# A nanobody against a Flavobacteriaceae STAS/SEC14 domain

A tyrosine at the end of a β-strand marked this binding site, with an aliphatic patch of sheet on one side and a methionine-bearing loop on the other. It belonged to the target, a STAS/SEC14 domain-containing protein from Flavobacteriaceae, and the binder was a nanobody (VHH) of 119 residues. All structures and effects on binding described here were predicted by computer, so they are plausible estimates and not measurements.

Target sequence: MEKVYSLNFGNLIFYENYVVSIVNEGVEFKKEENDVLLQIARKHFGNIPYGFISYRMYSYSVDPMVYKESSQEENIKAIAIVSSKEVNNLSFEIEKLFFSKELQHFEQLDEAVNWIKNILDSYRPKKAI

Starting nanobody: EVQLVESGGGVVQPGGSLRLSCAASGSISGAIMLAWYRQAPGKQRELVALILGRGYTGSADSVKGRFTISRVNAKDTVYLQMNSLRPEDTALYYCYMFYRYGGKGTSYWGQGTLVTVSS

In silico complex, binder last:
């Protein structure tokens, strides 16, 4: 399920149980942008638990209050931030304070995907043996 | 410093196929993003397909199931396989790479290759 949604502030790429966002250079990512993202994610995933990956290849700003809103999304189980150290904004530690669920930073996309999948495994039916 | 050169564009009938190639003058194996964009006359440039990191792919809804992005790192080449072409796919197709050299992220664009699908 590798569908791309092209939005005026970036691109969302939807996989089986996680979404990757790429926000455009210079954007101010605030409530309005987050509302659009959540609306699309709800339509795509329905009631499926999912992870969110912010793939921060460009420089943009994030209002940390969006993470408080995202914490209230029942089906978002974790947020991963993927960036190099040179692209990281100084607000990452502040972002962790506003998100009440799992939030973690990674330098590589593979690491973030593996972490998300491990968290989401706890929401799958366990096979008895 | 890295150059991207597209090839494989041309004129094709609806329902036809084309394979676009994008040769890079440097390594693509560590690219943060590889992509194809297109721009039709009078329209904004739009994302067609991408590869993130080592192999996380995606495509726009308008081409999903018809277009496939791929890469061959040994050849430093990105491909777009375009099947079931439609007149609305007519556009100038651009190769794009985002790479980080010495901690600086840089966008590289090709010059474009023209695809015309005539009914």
């Amino acid at each position: 399920m590798e569908k791309v949604y092209s939005l005026n502030f970036g691109n969302l790429i939807f996989y089986e149980n996680y979404v990757v966002s790429i926000v455009n250079e210079g954007v101010e990512f605030k409530k309005e942008e987050n509302d659009v993202l959540l609306q699309i994610a709800r339509k795509h995933f329905g009631n499926i638990p999912y992870g969110f990956i912010s793939y921060r290849m460009y420089s943009y700003s994030v209002d940390p209050m969006v993470y408080k809103e995202s914490s209230q999304e029942e089906n978002i189980k974790a947020i991963a931030i993927v960036s190099s150290k040179e692209v990281n904004n100084l607000s990452f530690e502040i972002e962790k304070l506003f998100f009440s669920k799992e939030l973690q930073h990674f330098e590589q996309l593979d690491e973030a995907v593996n972490w998300i999948k491990n968290i989401l495994d706890s929401y799958r039916p366990k096979k008895a043996i | 410093e890295v150059q991207l050169v597209e090839s494989g564009g041309g004129v094709v009938q609806p329902g036809g196929s084309l394979r676009l190639s994008c040769a890079a003058s440097g390594s693509i194996s560590g690219a943060i993003m590889l992509a194809w964009y297109r721009q039709a006359p009078g329209k904004q440039r739009e994302l067609v397909a991408l590869i993130l990191g080592r192999g996380y792919t995606g495509s726009a809804d308008s081409v999903k199931g018809r277009f496939t992005i791929s890469r061959v790192n040994a050849k430093d080449t990105v491909y777009l396989q375009m099947n079931s072409l439609r007149p609305e796919d007519t556009a100038l197709y651009y190769c794009y790479m985002f790479y980080r050299y010495g901690g600086k992220g840089t966008s590289y664009w090709g010059q474009g290759t023209l695809v015309t699908v005539s009914s």

Residues are numbered sequentially along each chain, without an antibody numbering scheme. A script chose the mutations and applied each set to the parent sequence, meaning the best design up to that point.

In the starting model, the nanobody's CDR2 covered much of the site. Its L50 and L52 lay on the target's sheet, R54 and Y56 reached the helix carrying target D110, and S59 paired with the backbone near the target's N-terminus. From CDR1, I32 and M33 rested on target M57, while Y96 and F98 of CDR3 met target Y58.

## The sheet around target Y55

The first mutant combined L50I, L52I and S59N in CDR2, and it was predicted to bind worse. Binder I50 still lay against target I13. I52 kept target V20, Y55 and L109 but no longer reached I22, and N59 retained backbone pairing with target V4 while losing it with E2. Binder I32 also came away from target Y55. Isoleucine branches closer to the backbone than leucine and may have filled this patch less well, although the mutations could not be judged separately. The starting design remained the parent sequence.

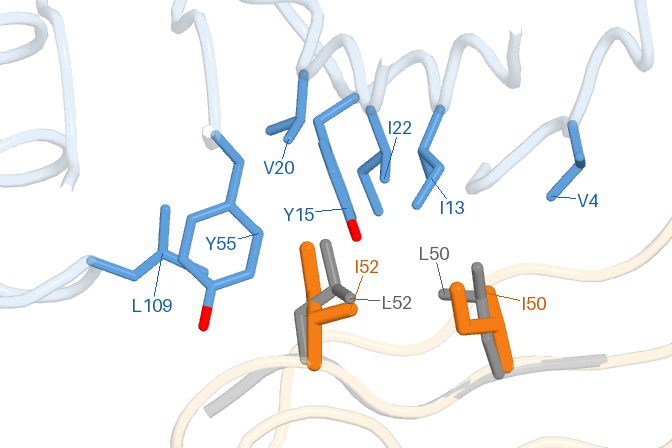
Binder mutations L50I and L52I near target I13, V20, I22, Y55 and L109, with old side chains in gray, new ones in orange and target residues in blue. Dashes in these pictures mark polar contacts in a single prediction; some don't hold up in repeat predictions, and the text doesn't count them.

L52R, G53D and Y56R together were predicted to destabilize the complex severely. The model could not place this mutant with confidence, so no new contacts could be read. In the parent, binder L52 had occupied a hydrophobic patch, G53 had grazed target Y55, and Y56 had lain against target Y15, L109, D110 and V113. Charges are costly to bury, which offered a likely explanation without singling out one mutation.

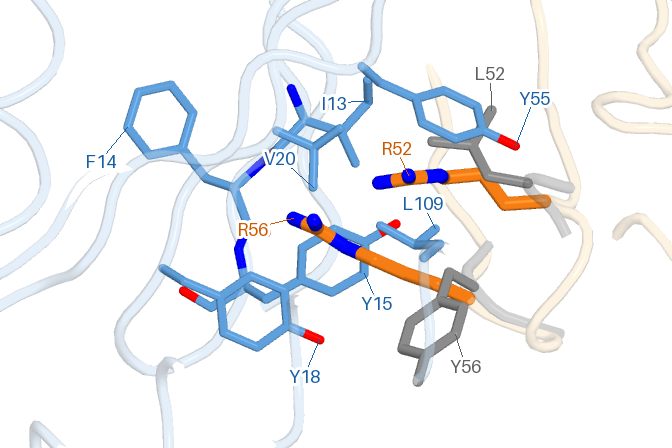
L52R and Y56R, laid onto the parent's pose, near target I13, Y15, Y18, V20, Y55 and L109.

With G53M alone, predicted affinity was far lower, and again no reliable pose emerged. Binder G53 had made only glancing contact with target Y55, yet replacing it was enough to disrupt the model. Glycine fits tight spaces and adopts backbone angles that other residues resist, and either property could have mattered in this CDR2 turn.

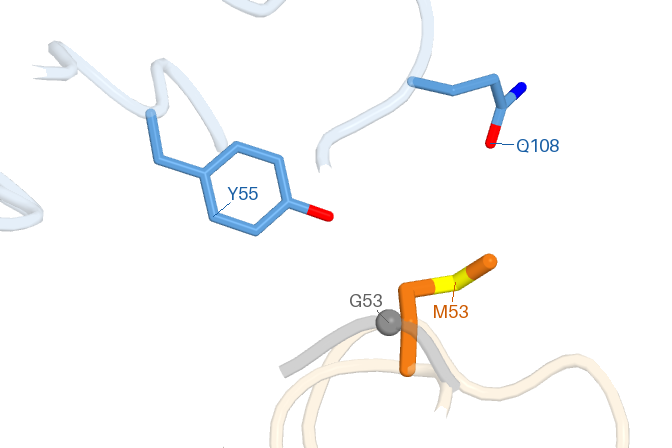
Binder mutation G53M beside target Y55 and Q108.

The pair I32F and S59N left predicted affinity about the same. In CDR1, F32 preserved the backbone hydrogen bond to target Y55 and the packing on Y55 and M57, and its larger ring also reached V82. Binder N59 again paired with target V4 but not E2. Either both changes mattered little or they offset one another, and neither was carried forward.

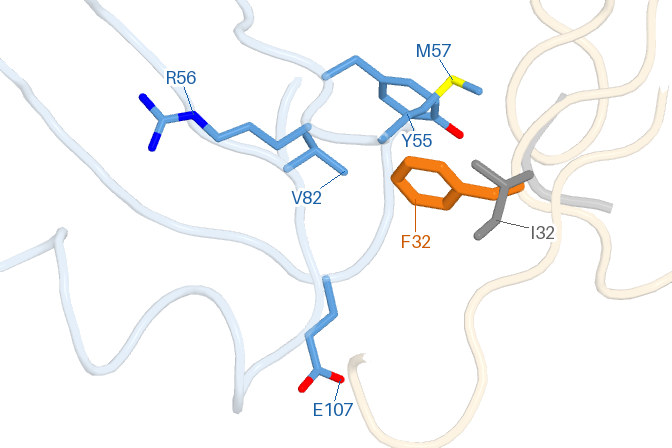
Binder mutation I32F among target Y55, R56, M57, V82 and E107.

Combining I32N with G53F was expected to hurt greatly. Both binder positions had bordered target Y55, and the mutant had no dependable pose. Asparagine removed hydrophobic surface from position 32, but the earlier G53M result suggested that losing the glycine could account for the outcome by itself.

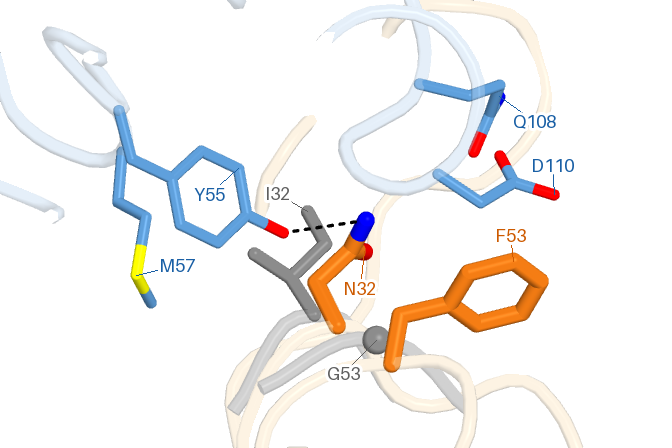
Binder mutations I32N and G53F near target Y55, M57, Q108 and D110.

## The target's N-terminal edge

On the single mutation T57D in CDR2, the modelled interface deteriorated sharply. Like the threonine, binder D57 made a backbone hydrogen bond to target Y15, and it added contact with M1. Farther away, binder I32 lost its backbone hydrogen bond to target Y55. The new carboxylate may have been repelled by nearby target E2, or the CDR2 strand may have missed threonine, which suits extended backbone much better than aspartate does.

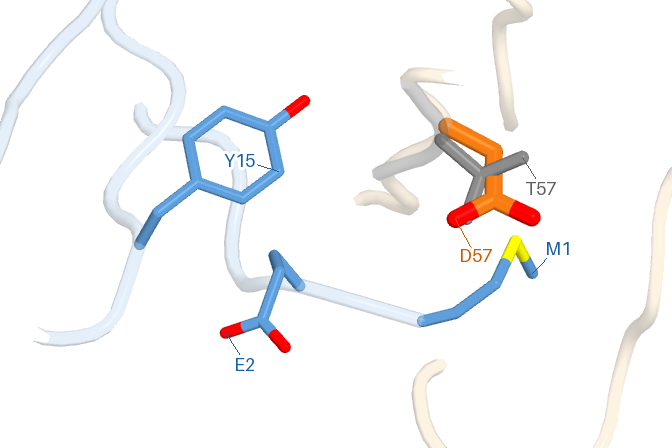
Binder mutation T57D beside target M1, E2 and Y15.

Two residues along, S59F was predicted to stabilize the complex. Binder F59 made the same backbone hydrogen bonds to target E2 and V4 as serine had, so the contacts did not explain the gain. Phenylalanine favors β-structure and might have steadied the pairing between the chains. This mutant became the parent sequence.

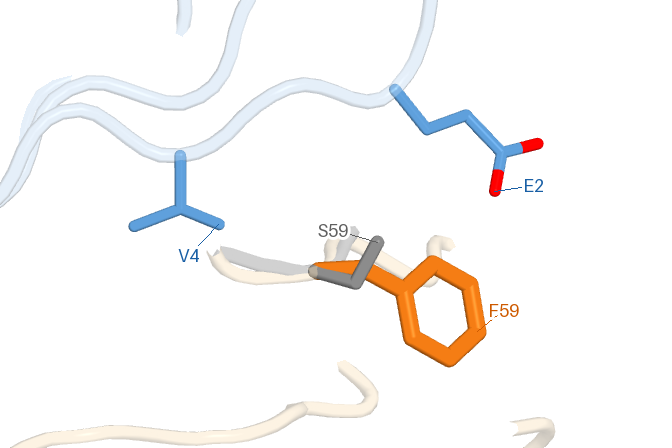
Binder mutation S59F alongside target E2 and V4.

## The rim near target S84

R100H, in CDR3, made no appreciable difference to predicted binding. Binder R100 had touched target S84 and donated a hydrogen bond to the backbone of M57, whereas the shorter H100 formed a hydrogen bond with S84. One polar contact apparently stood in for another, and the parent sequence kept its arginine.

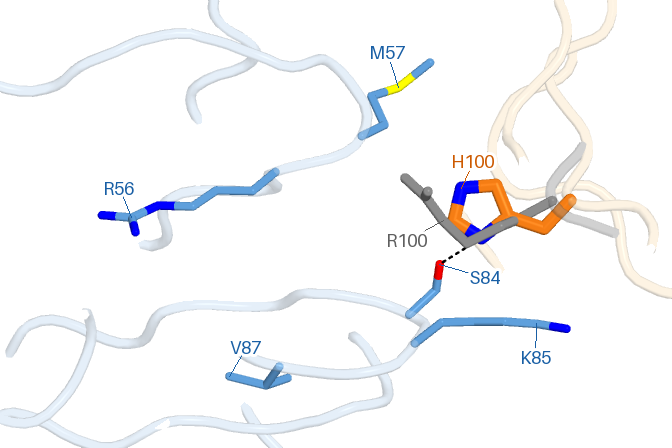
Binder mutation R100H near target R56, M57, S84 and V87.

## The helix bearing target D110

A mutant carrying Y56H, F59S and S107Q was predicted to bind much worse. Binder H56 preserved the tyrosine's packing on target L109, D110 and V113, along with its hydrogen bond to D110. In CDR3, Q107 only brushed target Y58, as serine had, and R100 gained contact with target V87. The clearest loss was at binder position 59, where the restored serine paired with target V4 but not E2. Undoing S59F probably contributed, though the contacts did not account for so large a decline.

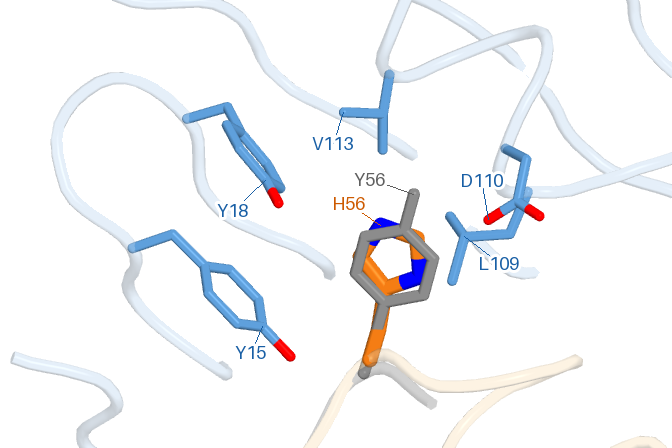
Binder mutation Y56H near target Y15, Y18, L109, D110 and V113.

G53N, Y56M and G58R, all in CDR2, gave a far lower predicted affinity and a pose too uncertain to interpret. Binder G58 had sat close to target E2, V4 and I13, where an arginine might have found little room, and methionine could not reproduce the hydrogen bond from binder Y56 to target D110. Because G53 was also replaced, neither idea was tested cleanly.

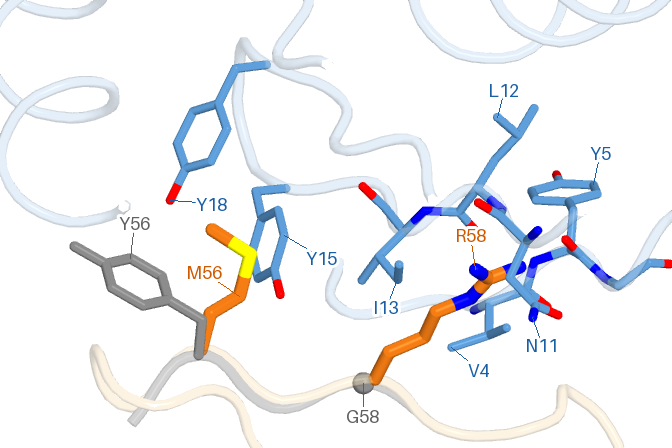
Y56M and G58R, laid onto the parent's pose, near target V4, S6, I13, Y15 and Y18.

Y56L with F98Y was expected to hurt substantially. Binder L56 lay against target Y15 and L109 but gave up V113 and all contact with D110, against which binder R54 now packed. In CDR3, Y98 stayed on target M57 and Y58 and added a hydrogen bond to the M57 backbone. The backbone bond from binder I32 to target Y55 disappeared. Leucine's lack of a polar tip seemed the likelier cause, but F98Y could not be excluded.

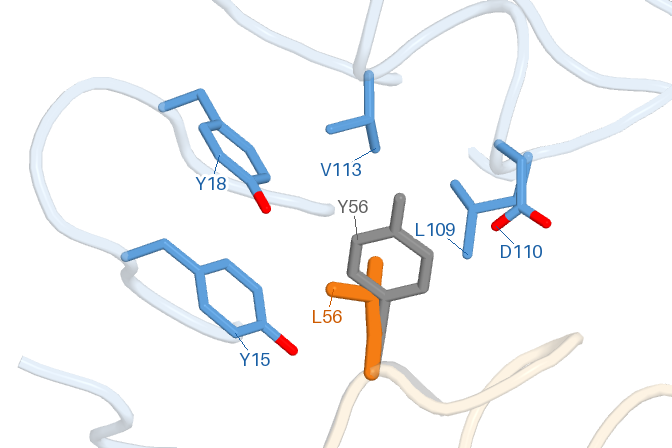
Binder mutation Y56L among target Y15, Y18, L109, D110 and V113.

Taken alone, Y56K was predicted to destabilize the complex. A lysine might have paired with target D110, but binder K56 instead formed a hydrogen bond to target Y18 and lay against Y15 and V113, leaving L109 and D110 behind. Binder I32 again lost its backbone bond to target Y55. Position 56 seemed to prefer a ring that could cover the helix while presenting a hydrogen bond donor to its aspartate.

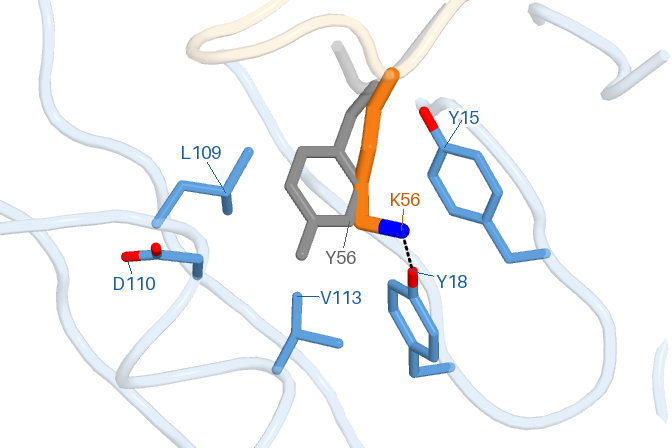
Binder mutation Y56K among target Y15, Y18, L109, D110 and V113.

When G55R and G102R were introduced together, the modelled interface improved. Neither binder glycine had maintained contact with the target. R55 in CDR2 now formed a salt bridge with target D110, while R102 in CDR3 only skimmed target E86. The salt bridge was the more evident explanation, although both arginines brought positive charge toward acidic residues and neither was tested alone. Both entered the parent sequence.

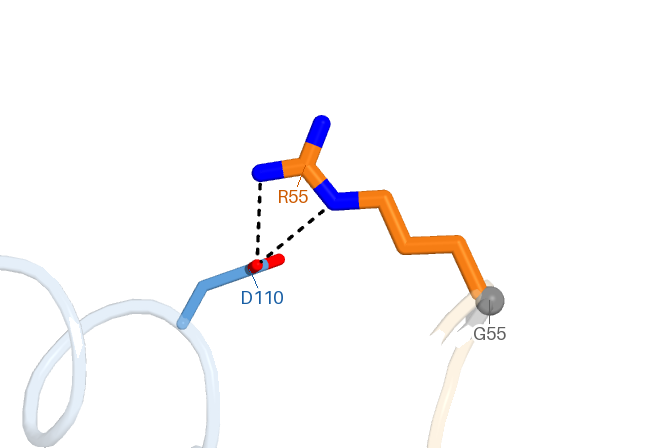
Binder mutation G55R beside target D110.

After R54E and Y56H, predicted affinity was essentially unchanged. Binder E54 lost the arginine's salt bridge to target D110 and made no lasting contact of its own. H56 kept the hydrogen bond to D110 and the packing on target L109 and V113, while binder F59 lost a contact it had been making with target M1. The neighboring R55 may have made R54 dispensable. Histidine was evidently tolerable at position 56 in this setting, which cautioned against blaming it for the earlier decline. The parent sequence was retained.

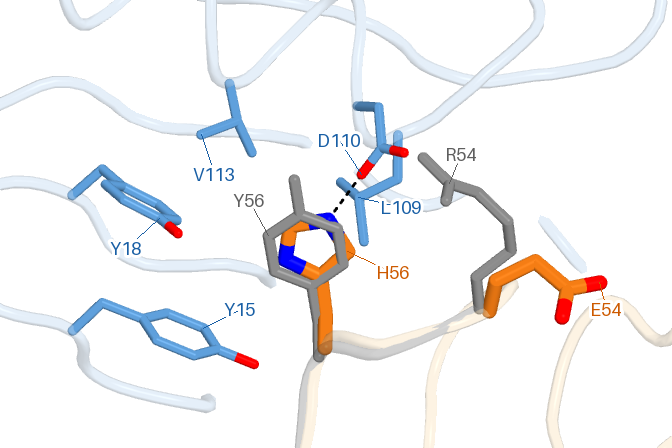
Binder mutations R54E and Y56H near target Y15, Y18, L109, D110 and V113.

## The loop of target M57 and Y58

I32D by itself was expected neither to help nor to hurt. Binder D32 formed a hydrogen bond with target Y55 but lacked the isoleucine's packing on Y55 and M57. Elsewhere, binder Y56 gained contact with target Y15, while hydrogen bonds from the G53 backbone to target Y55 and from R100 to the target M57 backbone were lost. That position 32 accepted a charge suggested it was partly exposed to solvent. The parent sequence stayed as it was.

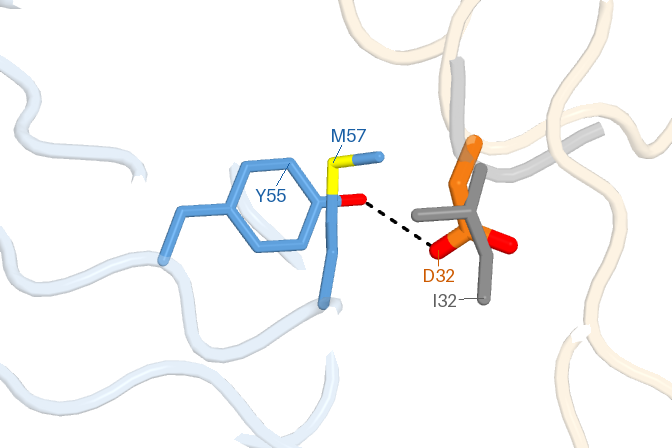
Binder mutation I32D beside target Y55 and M57.

The combination of I32D, F98V and S107Q was predicted to bind better. Here binder D32 both bonded to target Y55 and packed on Y55 and M57. The smaller V98 maintained contact with target M57 and Y58, and Q107 settled against Y58, which serine had scarcely reached. Binder G105 gained backbone pairing with target M57, R100 bonded to the backbone of target E107, and Y56 picked up target Y15. In exchange, binder G53 lost its backbone bond to target Y55, and F59 and K64 lost their packing and hydrogen bond, respectively, with target M1.

Since I32D alone had been neutral, the gain probably involved the CDR3 mutations. Valine may have let the loop approach more closely, but no mutant isolated that effect. All three mutations were kept.

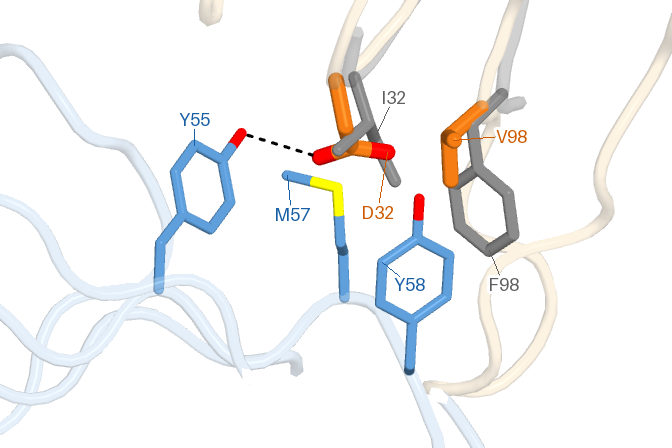
Binder mutations I32D and F98V against target Y55, M57 and Y58.

## What this target wants from a binder

That mutant was the best design overall. It differed from the start by I32D, G55R, S59F, F98V, G102R and S107Q, had a confidently modelled interface, and was predicted to bind far better than the starting nanobody.

Final nanobody: EVQLVESGGGVVQPGGSLRLSCAASGSISGADMLAWYRQAPGKQRELVALILGRRYTGFADSVKGRFTISRVNAKDTVYLQMNSLRPEDTALYYCYMVYRYRGKGTQYWGQGTLVTVSS

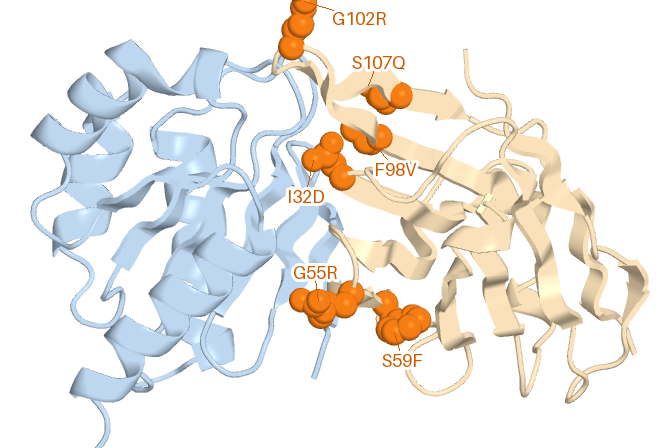
The whole final complex, with the target in pale blue, the binder in pale orange and side chains that differ from the start as orange spheres.

The predictions favored an interface carried mainly by CDR2. Leucines at binder positions 50 and 52 covered the hydrophobic patch of target I13, V20, I22, Y55 and L109, although their replacements were tested only in combinations. At the helix, the preferred arrangement was a hydrogen-bonding ring at binder position 56, tyrosine or in one setting histidine, with a nearby arginine to pair with target D110. At the N-terminal edge, it was threonine at binder position 57 and phenylalanine at 59, with backbone pairing to target E2 and V4.

Around target Y55, M57 and Y58, the predictions allowed more variety. Binder position 32 accepted isoleucine, phenylalanine or aspartate, each hydrogen-bonded to Y55, and position 100 accepted arginine or histidine. The best model set valine at binder position 98 and glutamine at 107 against the target's loop.

The changes most clearly disfavored were a side chain in place of binder G53, aspartate at 57 and lysine at 56. On the weaker evidence of combined mutations, the predictions also argued against a charge at 52, bulk at 58 and a nonpolar replacement at 56.